# Mutating a nanobody against an FCP1 homology domain protein

The starting design was a 114-residue nanobody directed at an FCP1 homology domain-containing protein from Candidatus Thioglobus sp. All structures and binding effects came from computational prediction, not measurement.

Target sequence: MGKVMHIYFDLDNTLIDEKGETVRPGIFELLDSFKDNGIKLSIWTASVRERAEPILGELKLRPYFSDVVYRDDYDPDATWGSSRPKDIRFGDGDMLIDDSHNHIDFVKSIGRKGFRITPYISFIDPNPDPTELEQIHTIVLPDVPFKIKRDPWIKRTFKTLFRKKKKLPLWIN

Starting nanobody: DVQLQESGGGLVQAGGSLRLSCAASGSLLDMDIVGWWRQAPGKEREFVARINLNDIIRLADSVKGRFTISIDSAENTLALQMNRLKPEDTAVYYCFAYGGRVYWGQGTQVTVSS

The two are predicted to dock like this:
């Protein structure tokens, strides 16, 4: 169990919500602490560059990461439904943070660390509690104090997403 | 496909207790998020409680110290223990689960008389 010096993050439902519109609350605090302590940060996403690159720019995420691996880079033929694993050894990655059990199981099977984070789904939980991010920080930097100030729980409706209408049945499925 | 069915609602005096149960047709432990929302008449639906895939519990501020959420894995049920009930807790309570998509129960009425 070596020291973690290079972390790969998934993008969708890990750093950003299901729509690519908001950043998971507490992420910037986590990334700041990691960079301040010399941790190299990269993204590995199953999203294609054409979609993900603008999102990273608009949401101010791109400057935190030394490298981004897009689907085009590691699985360009995914149109056949095949999915290659996120083999973080190719970038000398020590740890993967991802909401997918398959990718986490893979990196653990090759002797690397993985943390399966609860998917960030903003229409269900727009202000998720930061405990998972604090757990990740403890794994990576056990001797560095870290606490995310908890934002108050704020009820969210679809008003922000739709502007004019919301109904409970639209949330089912 | 997962079906959720709530039970345990009813009429109770203020200060009383109720235990809601949500039976699931699929394993609740395989879900990423399970929990409860509620909706009072004429109000927006509001969050009550959830357990995430790392077993971290979150409760709404309005119910902390009074409500407890738990999973009974042997029964495959999600429970909401509601103590020291207030008239403001009157609502339809919905069980939900998320595992790639969201699943909702039909709801159970809780009415707290003053």
């Amino acid at each position: 169990m070596g020291k973690v010096m290079h972390i790969y993050f998934d993008l969708d439902n890990t750093l950003i919500d299901e729509k690519g519109e908001t950043v998971r609350p507490g992420i910037f605090e986590l990334l700041d602490s990691f960079k301040d302590n010399g941790i190299k940060l990269s993204i590995w996403t199953a999203s294609v560059r054409e979609r993900a690159e603008p999102i990273l720019g608009e949401l101010k995420l791109r400057p935190y990461f030394s490298d981004v691996v897009y689907r085009d880079d590691y699985d360009p033929d995914a149109t056949w439904g095949s999915s290659r694993p996120k083999d973080i050894r190719f970038g000398d990655g020590d740890m993967l943070i991802d909401d997918s059990h398959n990718h986490i199981d893979f990196v653990k099977s090759i002797g690397r660390k993985g943390f399966r984070i609860t998917p960030y789904i903003s229409f269900i939980d727009p202000n998720p509690d930061p405990t998972e991010l604090e757990q990740i920080h403890t794994i990576v930097l056990p001797d560095v104090p870290f606490k995310i100030k908890r934002d108050p729980w704020i009820k969210r409706t679809f008003k922000t997403l739709f502007r004019k209408k919301k109904k409970l049945p639209l949330w089912i499925n | 496909d997962v079906q959720l069915q709530e039970s345990g609602g009813g009429l109770v005096q203020a200060g009383g207790s109720l235990r809601l149960s949500c039976a699931a047709s699929g394993s609740l432990l395989d879900m990423d998020i399970v929990g409860w929302w509620r909706q009072a008449p004429g109000k927006e639906r509001e969050f009550v409680a959830r357990i995430n895939l790392n077993d971290i519990i979150r409760l709404a501020d309005s119910v902390k110290g009074r409500f407890t959420i738990s999973i009974d894995s042997a029964e495959n049920t999600l429970a909401l223990q509601m103590n020291r009930l207030k008239p403001e807790d009157t609502a339809v309570y919905y069980c939900f689960a998320y595992g790639g998509r969201v699943y909702w129960g039909q709801g159970t009425q809780v009415t707290v008389s003053s």

Numbering is sequential along each chain and follows no antibody scheme.

The nanobody sat on a target segment running from a strand at R116, through a long loop, into a helix at T131 and E132. In CDR2, N52 and L53 lay against target T118, N54 and I56 reached the helix, R50 formed a salt bridge with target D125, and R58 hydrogen-bonded to the backbone of target N127. In CDR1, D32 paired with target R116. In CDR3, F96, Y98 and V102 gathered around target I124.

Each round mutated the template, meaning the best design so far.

## 1. N54L

Predicted affinity fell sharply after N54L, and the template was kept. In CDR2, N54 had hydrogen-bonded to both target E132 and the backbone of target R116. With leucine, no reliable pose emerged. Leucine is similar in size but its side chain cannot form hydrogen bonds, so the amide was probably needed to link strand and helix.

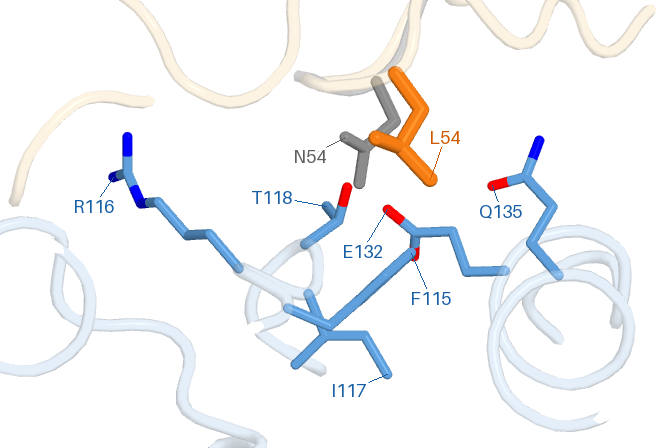
N54L laid onto the earlier pose, with the old side chain gray, the new one orange and target residues, including R116 and E132, blue. Dashes in these pictures mark polar contacts in a single prediction; some don't hold up in repeat predictions, and the text doesn't count them.

## 2. R50L and D55G

The predicted binding outlook for R50L with D55G was strongly positive, and this variant became the template. L50 rested against target D125, replacing the arginine's salt bridge, while position 55 had no consistent target contact before or after. Nearby, I56 gained packing on target D129 and R58 on target P128. A shorter side chain and a flexible glycine may have let CDR2 settle closer, but neither mutation was tested alone.

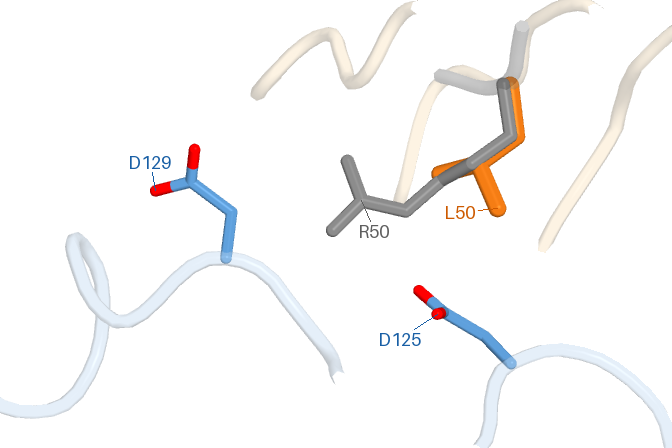
R50L beside target D125 and D129.

## 3. L53Y and I56Y

Together, L53Y and I56Y likely made the nanobody a much looser binder, and both were discarded. L53 had lain across target R116, I117 and T118, its backbone hydrogen-bonded to T118, while I56 had covered target D129, T131 and E132. The variant could not be placed with confidence. Either ring, or both, may have been too bulky.

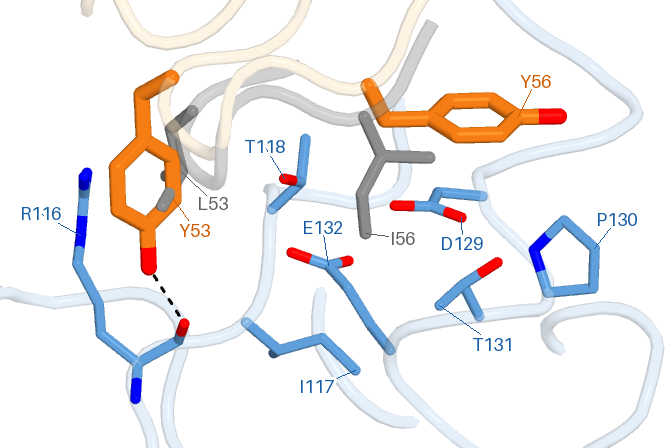
L53Y and I56Y with target R116 to T118 and D129 to E132.

## 4. N52T

The N52T interface was predicted to bind worse, so N52 stayed. Threonine still touched target T118, but L53 lost its backbone hydrogen bond to that residue and R58 left target P128. Branching close to the backbone may have nudged CDR2 out of position.

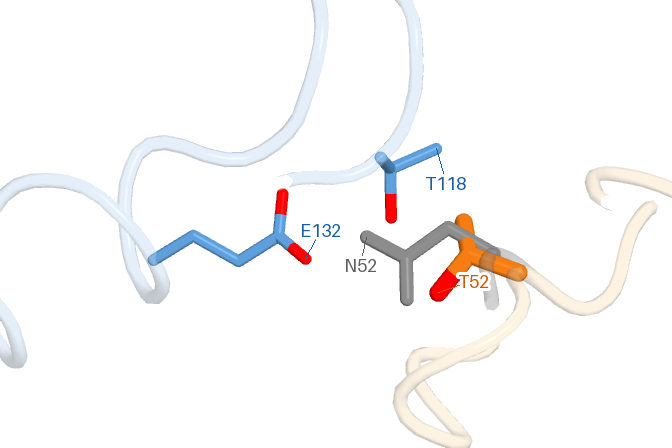
N52T near target T118 and E132.

## 5. I56R

Computed affinity dropped steeply with I56R, which was set aside. The isoleucine had packed against target D129, T131 and E132, and its replacement left no dependable pose. Two acidic neighbours might seem to invite arginine, but compact shape apparently mattered more than complementary charge.

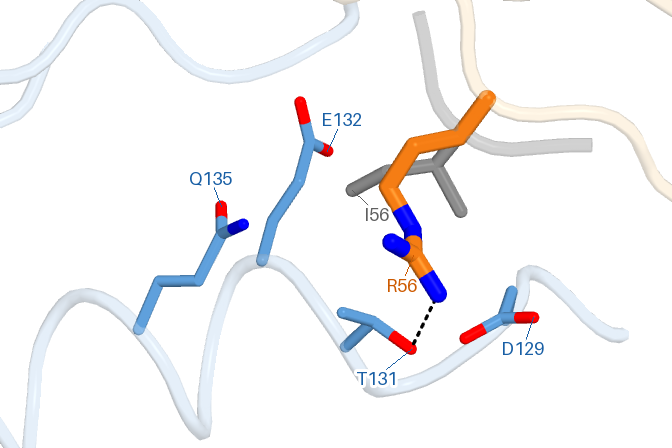
I56R among target D129, T131, E132 and Q135.

## 6. D32K and L53H

For D32K with L53H, the computed outlook was strongly negative, and the template stood. D32 had formed a salt bridge with target R116 and touched target P119, while L53 had covered target R116 to T118. No convincing pose remained. Lysine would face a like charge, and histidine would put a polar ring in a nonpolar side chain's place, but their separate costs were unknown.

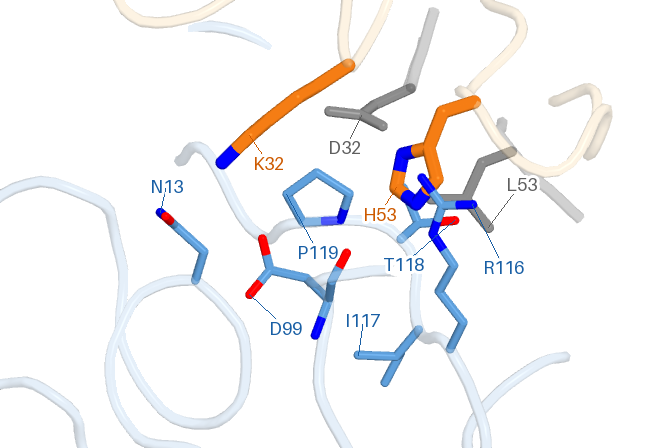
D32K and L53H around target R116, I117, T118 and P119.

## 7. V102D

V102D was expected to leave binding about as tight as before, and was not adopted. In CDR3, valine had packed on target F123 and I124, whereas aspartate made no lasting contact. R58 also lost its contact with target P128. The valine's hydrophobic packing therefore seemed dispensable.

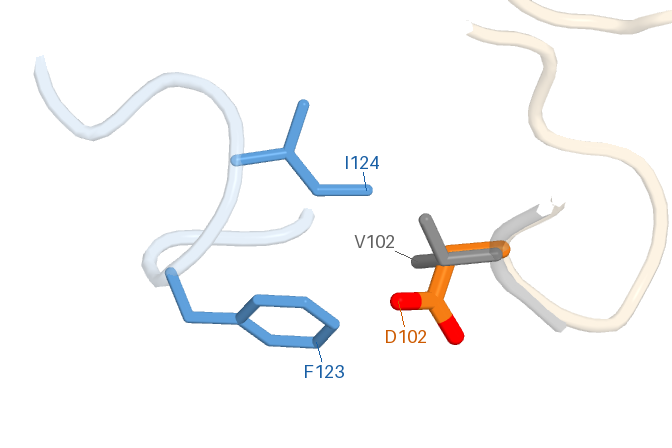
V102D beside target F123 and I124.

## 8. L53I

The modelled interface bound worse with L53I, and leucine was retained. Isoleucine kept the packing on target R116 and T118 and the backbone hydrogen bond, but lost target I117. The pose shifted, and R58 came off target D129. As these side chains are isomers, the position of the branch was probably what mattered.

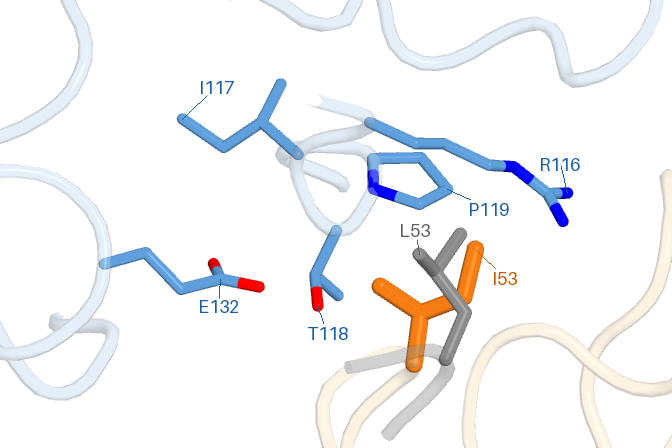
L53I against target R116, I117 and T118.

## 9. I56L

After I56L, predicted affinity decreased greatly, leaving the template unchanged. Of the three target residues that isoleucine had touched, leucine held only T131, losing D129 and E132. The nanobody moved, and R58 parted from target P128. This site appeared to need isoleucine's particular shape as well as its hydrophobicity.

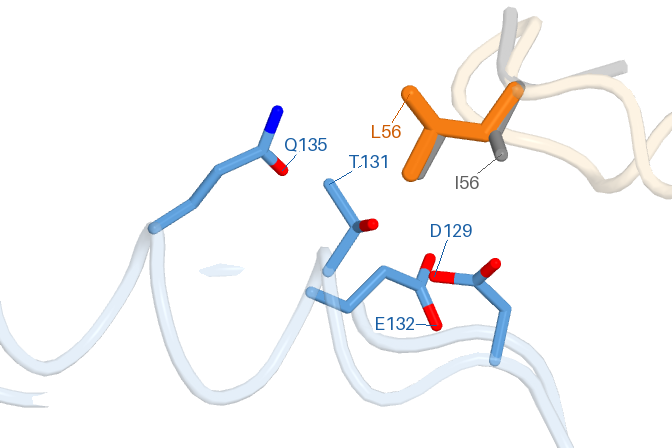
I56L near target D129, T131 and E132.

## 10. R58K

The modelled outlook for R58K was positive, and it entered the template. By this stage, R58 formed a salt bridge with target D125, hydrogen-bonded to the backbone of target N127 and packed on target D125, P128 and D129, but it also lay near positively charged target R150. Lysine gave up the packing yet kept both polar links, without the close approach to R150. Relief of that repulsion plausibly explained the gain.

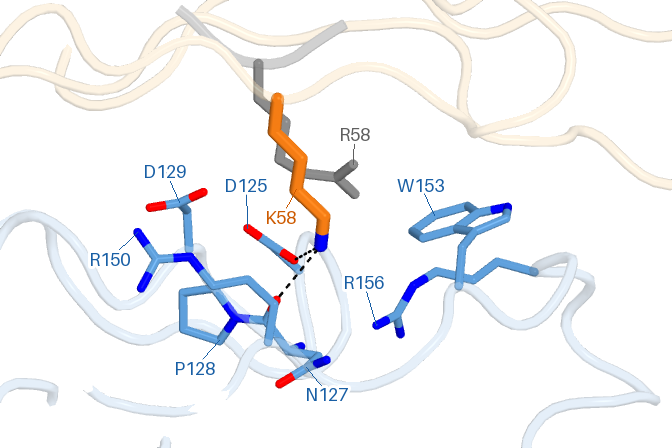
R58K with target D125, N127, P128, D129 and R150.

## 11. V102S

V102S likely made the nanobody a tighter binder, and was carried forward. Serine only grazed target F123 and I124, where valine had packed, but framework residue W37 now met I124. A small, neutral side chain may have let the target loop settle against the tryptophan, a contact not gained with charged aspartate.

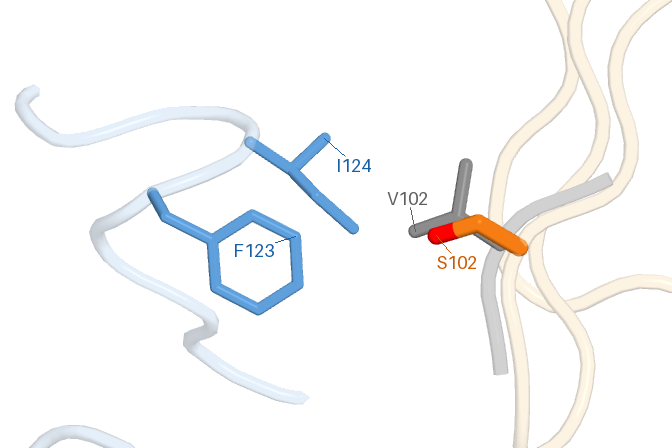
V102S next to target F123 and I124.

## 12. L53F and Y98F

With L53F and Y98F, the interface was computed to bind far worse, and neither was kept. F53 still covered target R116 to T118 but lost the backbone hydrogen bond to T118, which instead bonded to the nanobody's N52. F98 packed on target I121 and I124 just as tyrosine had. The contacts pointed toward position 53, although a cost from removing the tyrosine hydroxyl could not be excluded.

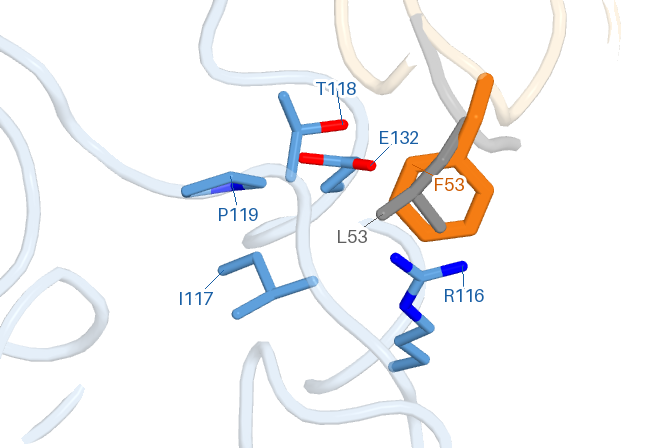
L53F beside target R116, I117 and T118.

## 13. L53R

Expected affinity declined markedly following L53R, so the template was retained. Arginine lost leucine's packing on target I117 and T118, along with the backbone hydrogen bond. It touched only target R116, bringing two positive charges together. Repulsion and poor fit probably both contributed.

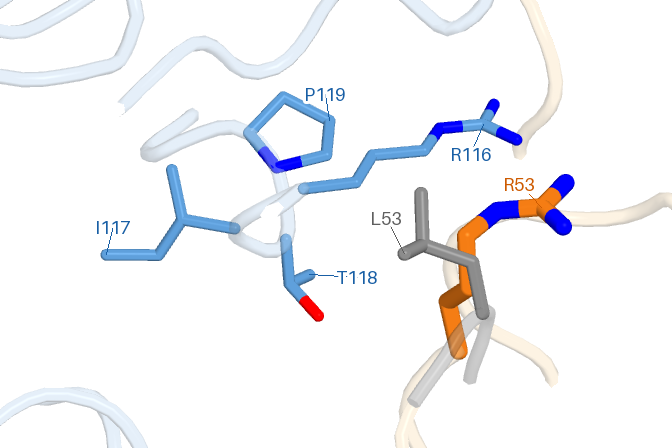
L53R facing target R116, I117, T118 and P119.

## 14. N54L and K58Y

The predicted outlook for N54L with K58Y was very unfavorable, and both were dropped. The pair removed the side chains linking N54 to target R116 and E132, and K58 to target D125 and N127, and no trustworthy pose resulted. N54L alone had already had that effect on the starting design, so little could be concluded about tyrosine.

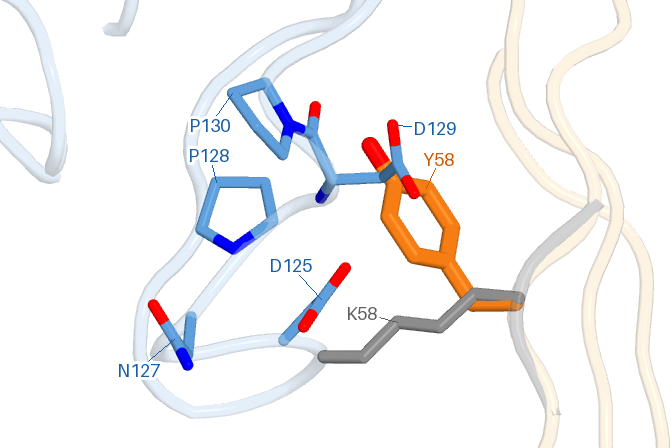
K58Y laid onto the earlier pose, near target D125, N127 and P128.

## 15. I56F

I56F likely loosened binding greatly, and was not adopted. In this template, I56 packed on target D129 and T131. Phenylalanine kept T131 but traded D129 for E132 and Q135, further along the helix. Those additions apparently could not replace isoleucine's fit where loop met helix.

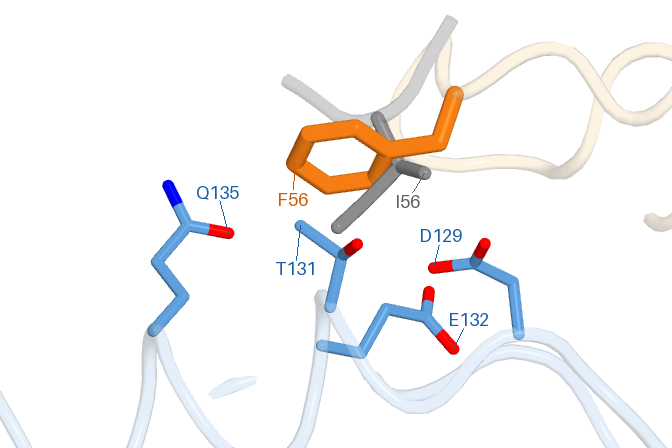
I56F with target D129, T131, E132 and Q135.

## The final design

The best design came from round 11 and carried R50L, D55G, R58K and V102S. It had a confidently modelled interface and was predicted to bind far better than the start.

Final nanobody: DVQLQESGGGLVQAGGSLRLSCAASGSLLDMDIVGWWRQAPGKEREFVALINLNGIIKLADSVKGRFTISIDSAENTLALQMNRLKPEDTAVYYCFAYGGRSYWGQGTQVTVSS

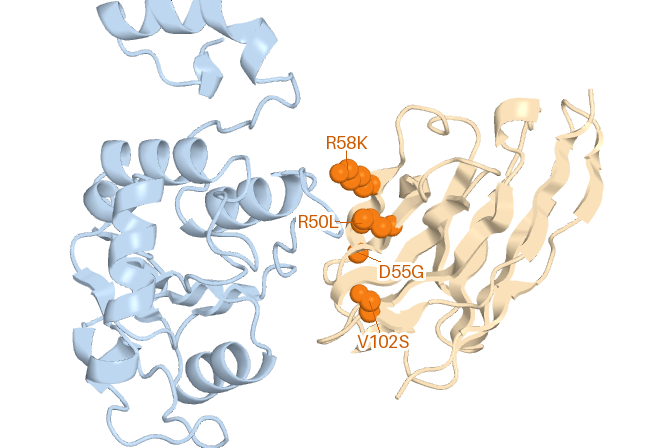
The final complex, with the target pale blue, the nanobody pale orange and side chains that differ from the start as orange spheres.

## What the target wants

The predictions favored a closely fitted CDR2: leucine at 53 across target R116 to T118, asparagine at 52 beside it, asparagine at 54 bridging target R116 and E132, and isoleucine at 56 against target D129 and T131. Lysine at 58 suited target D125 and N127, and leucine at 50 with glycine at 55 was favored as a pair.

Outside CDR2, the preferred model paired acidic D32 with target R116 and set aromatic W37, F96 and Y98 around target I124, though none was mutated alone. Small, neutral serine did best at 102.

The predictions argued against rings or arginine at 53 and 56, losing the amide at 52 or 54, and positive charge close to target R116 or R150. Even exchanging leucine and isoleucine at 53 or 56 weakened modelled binding.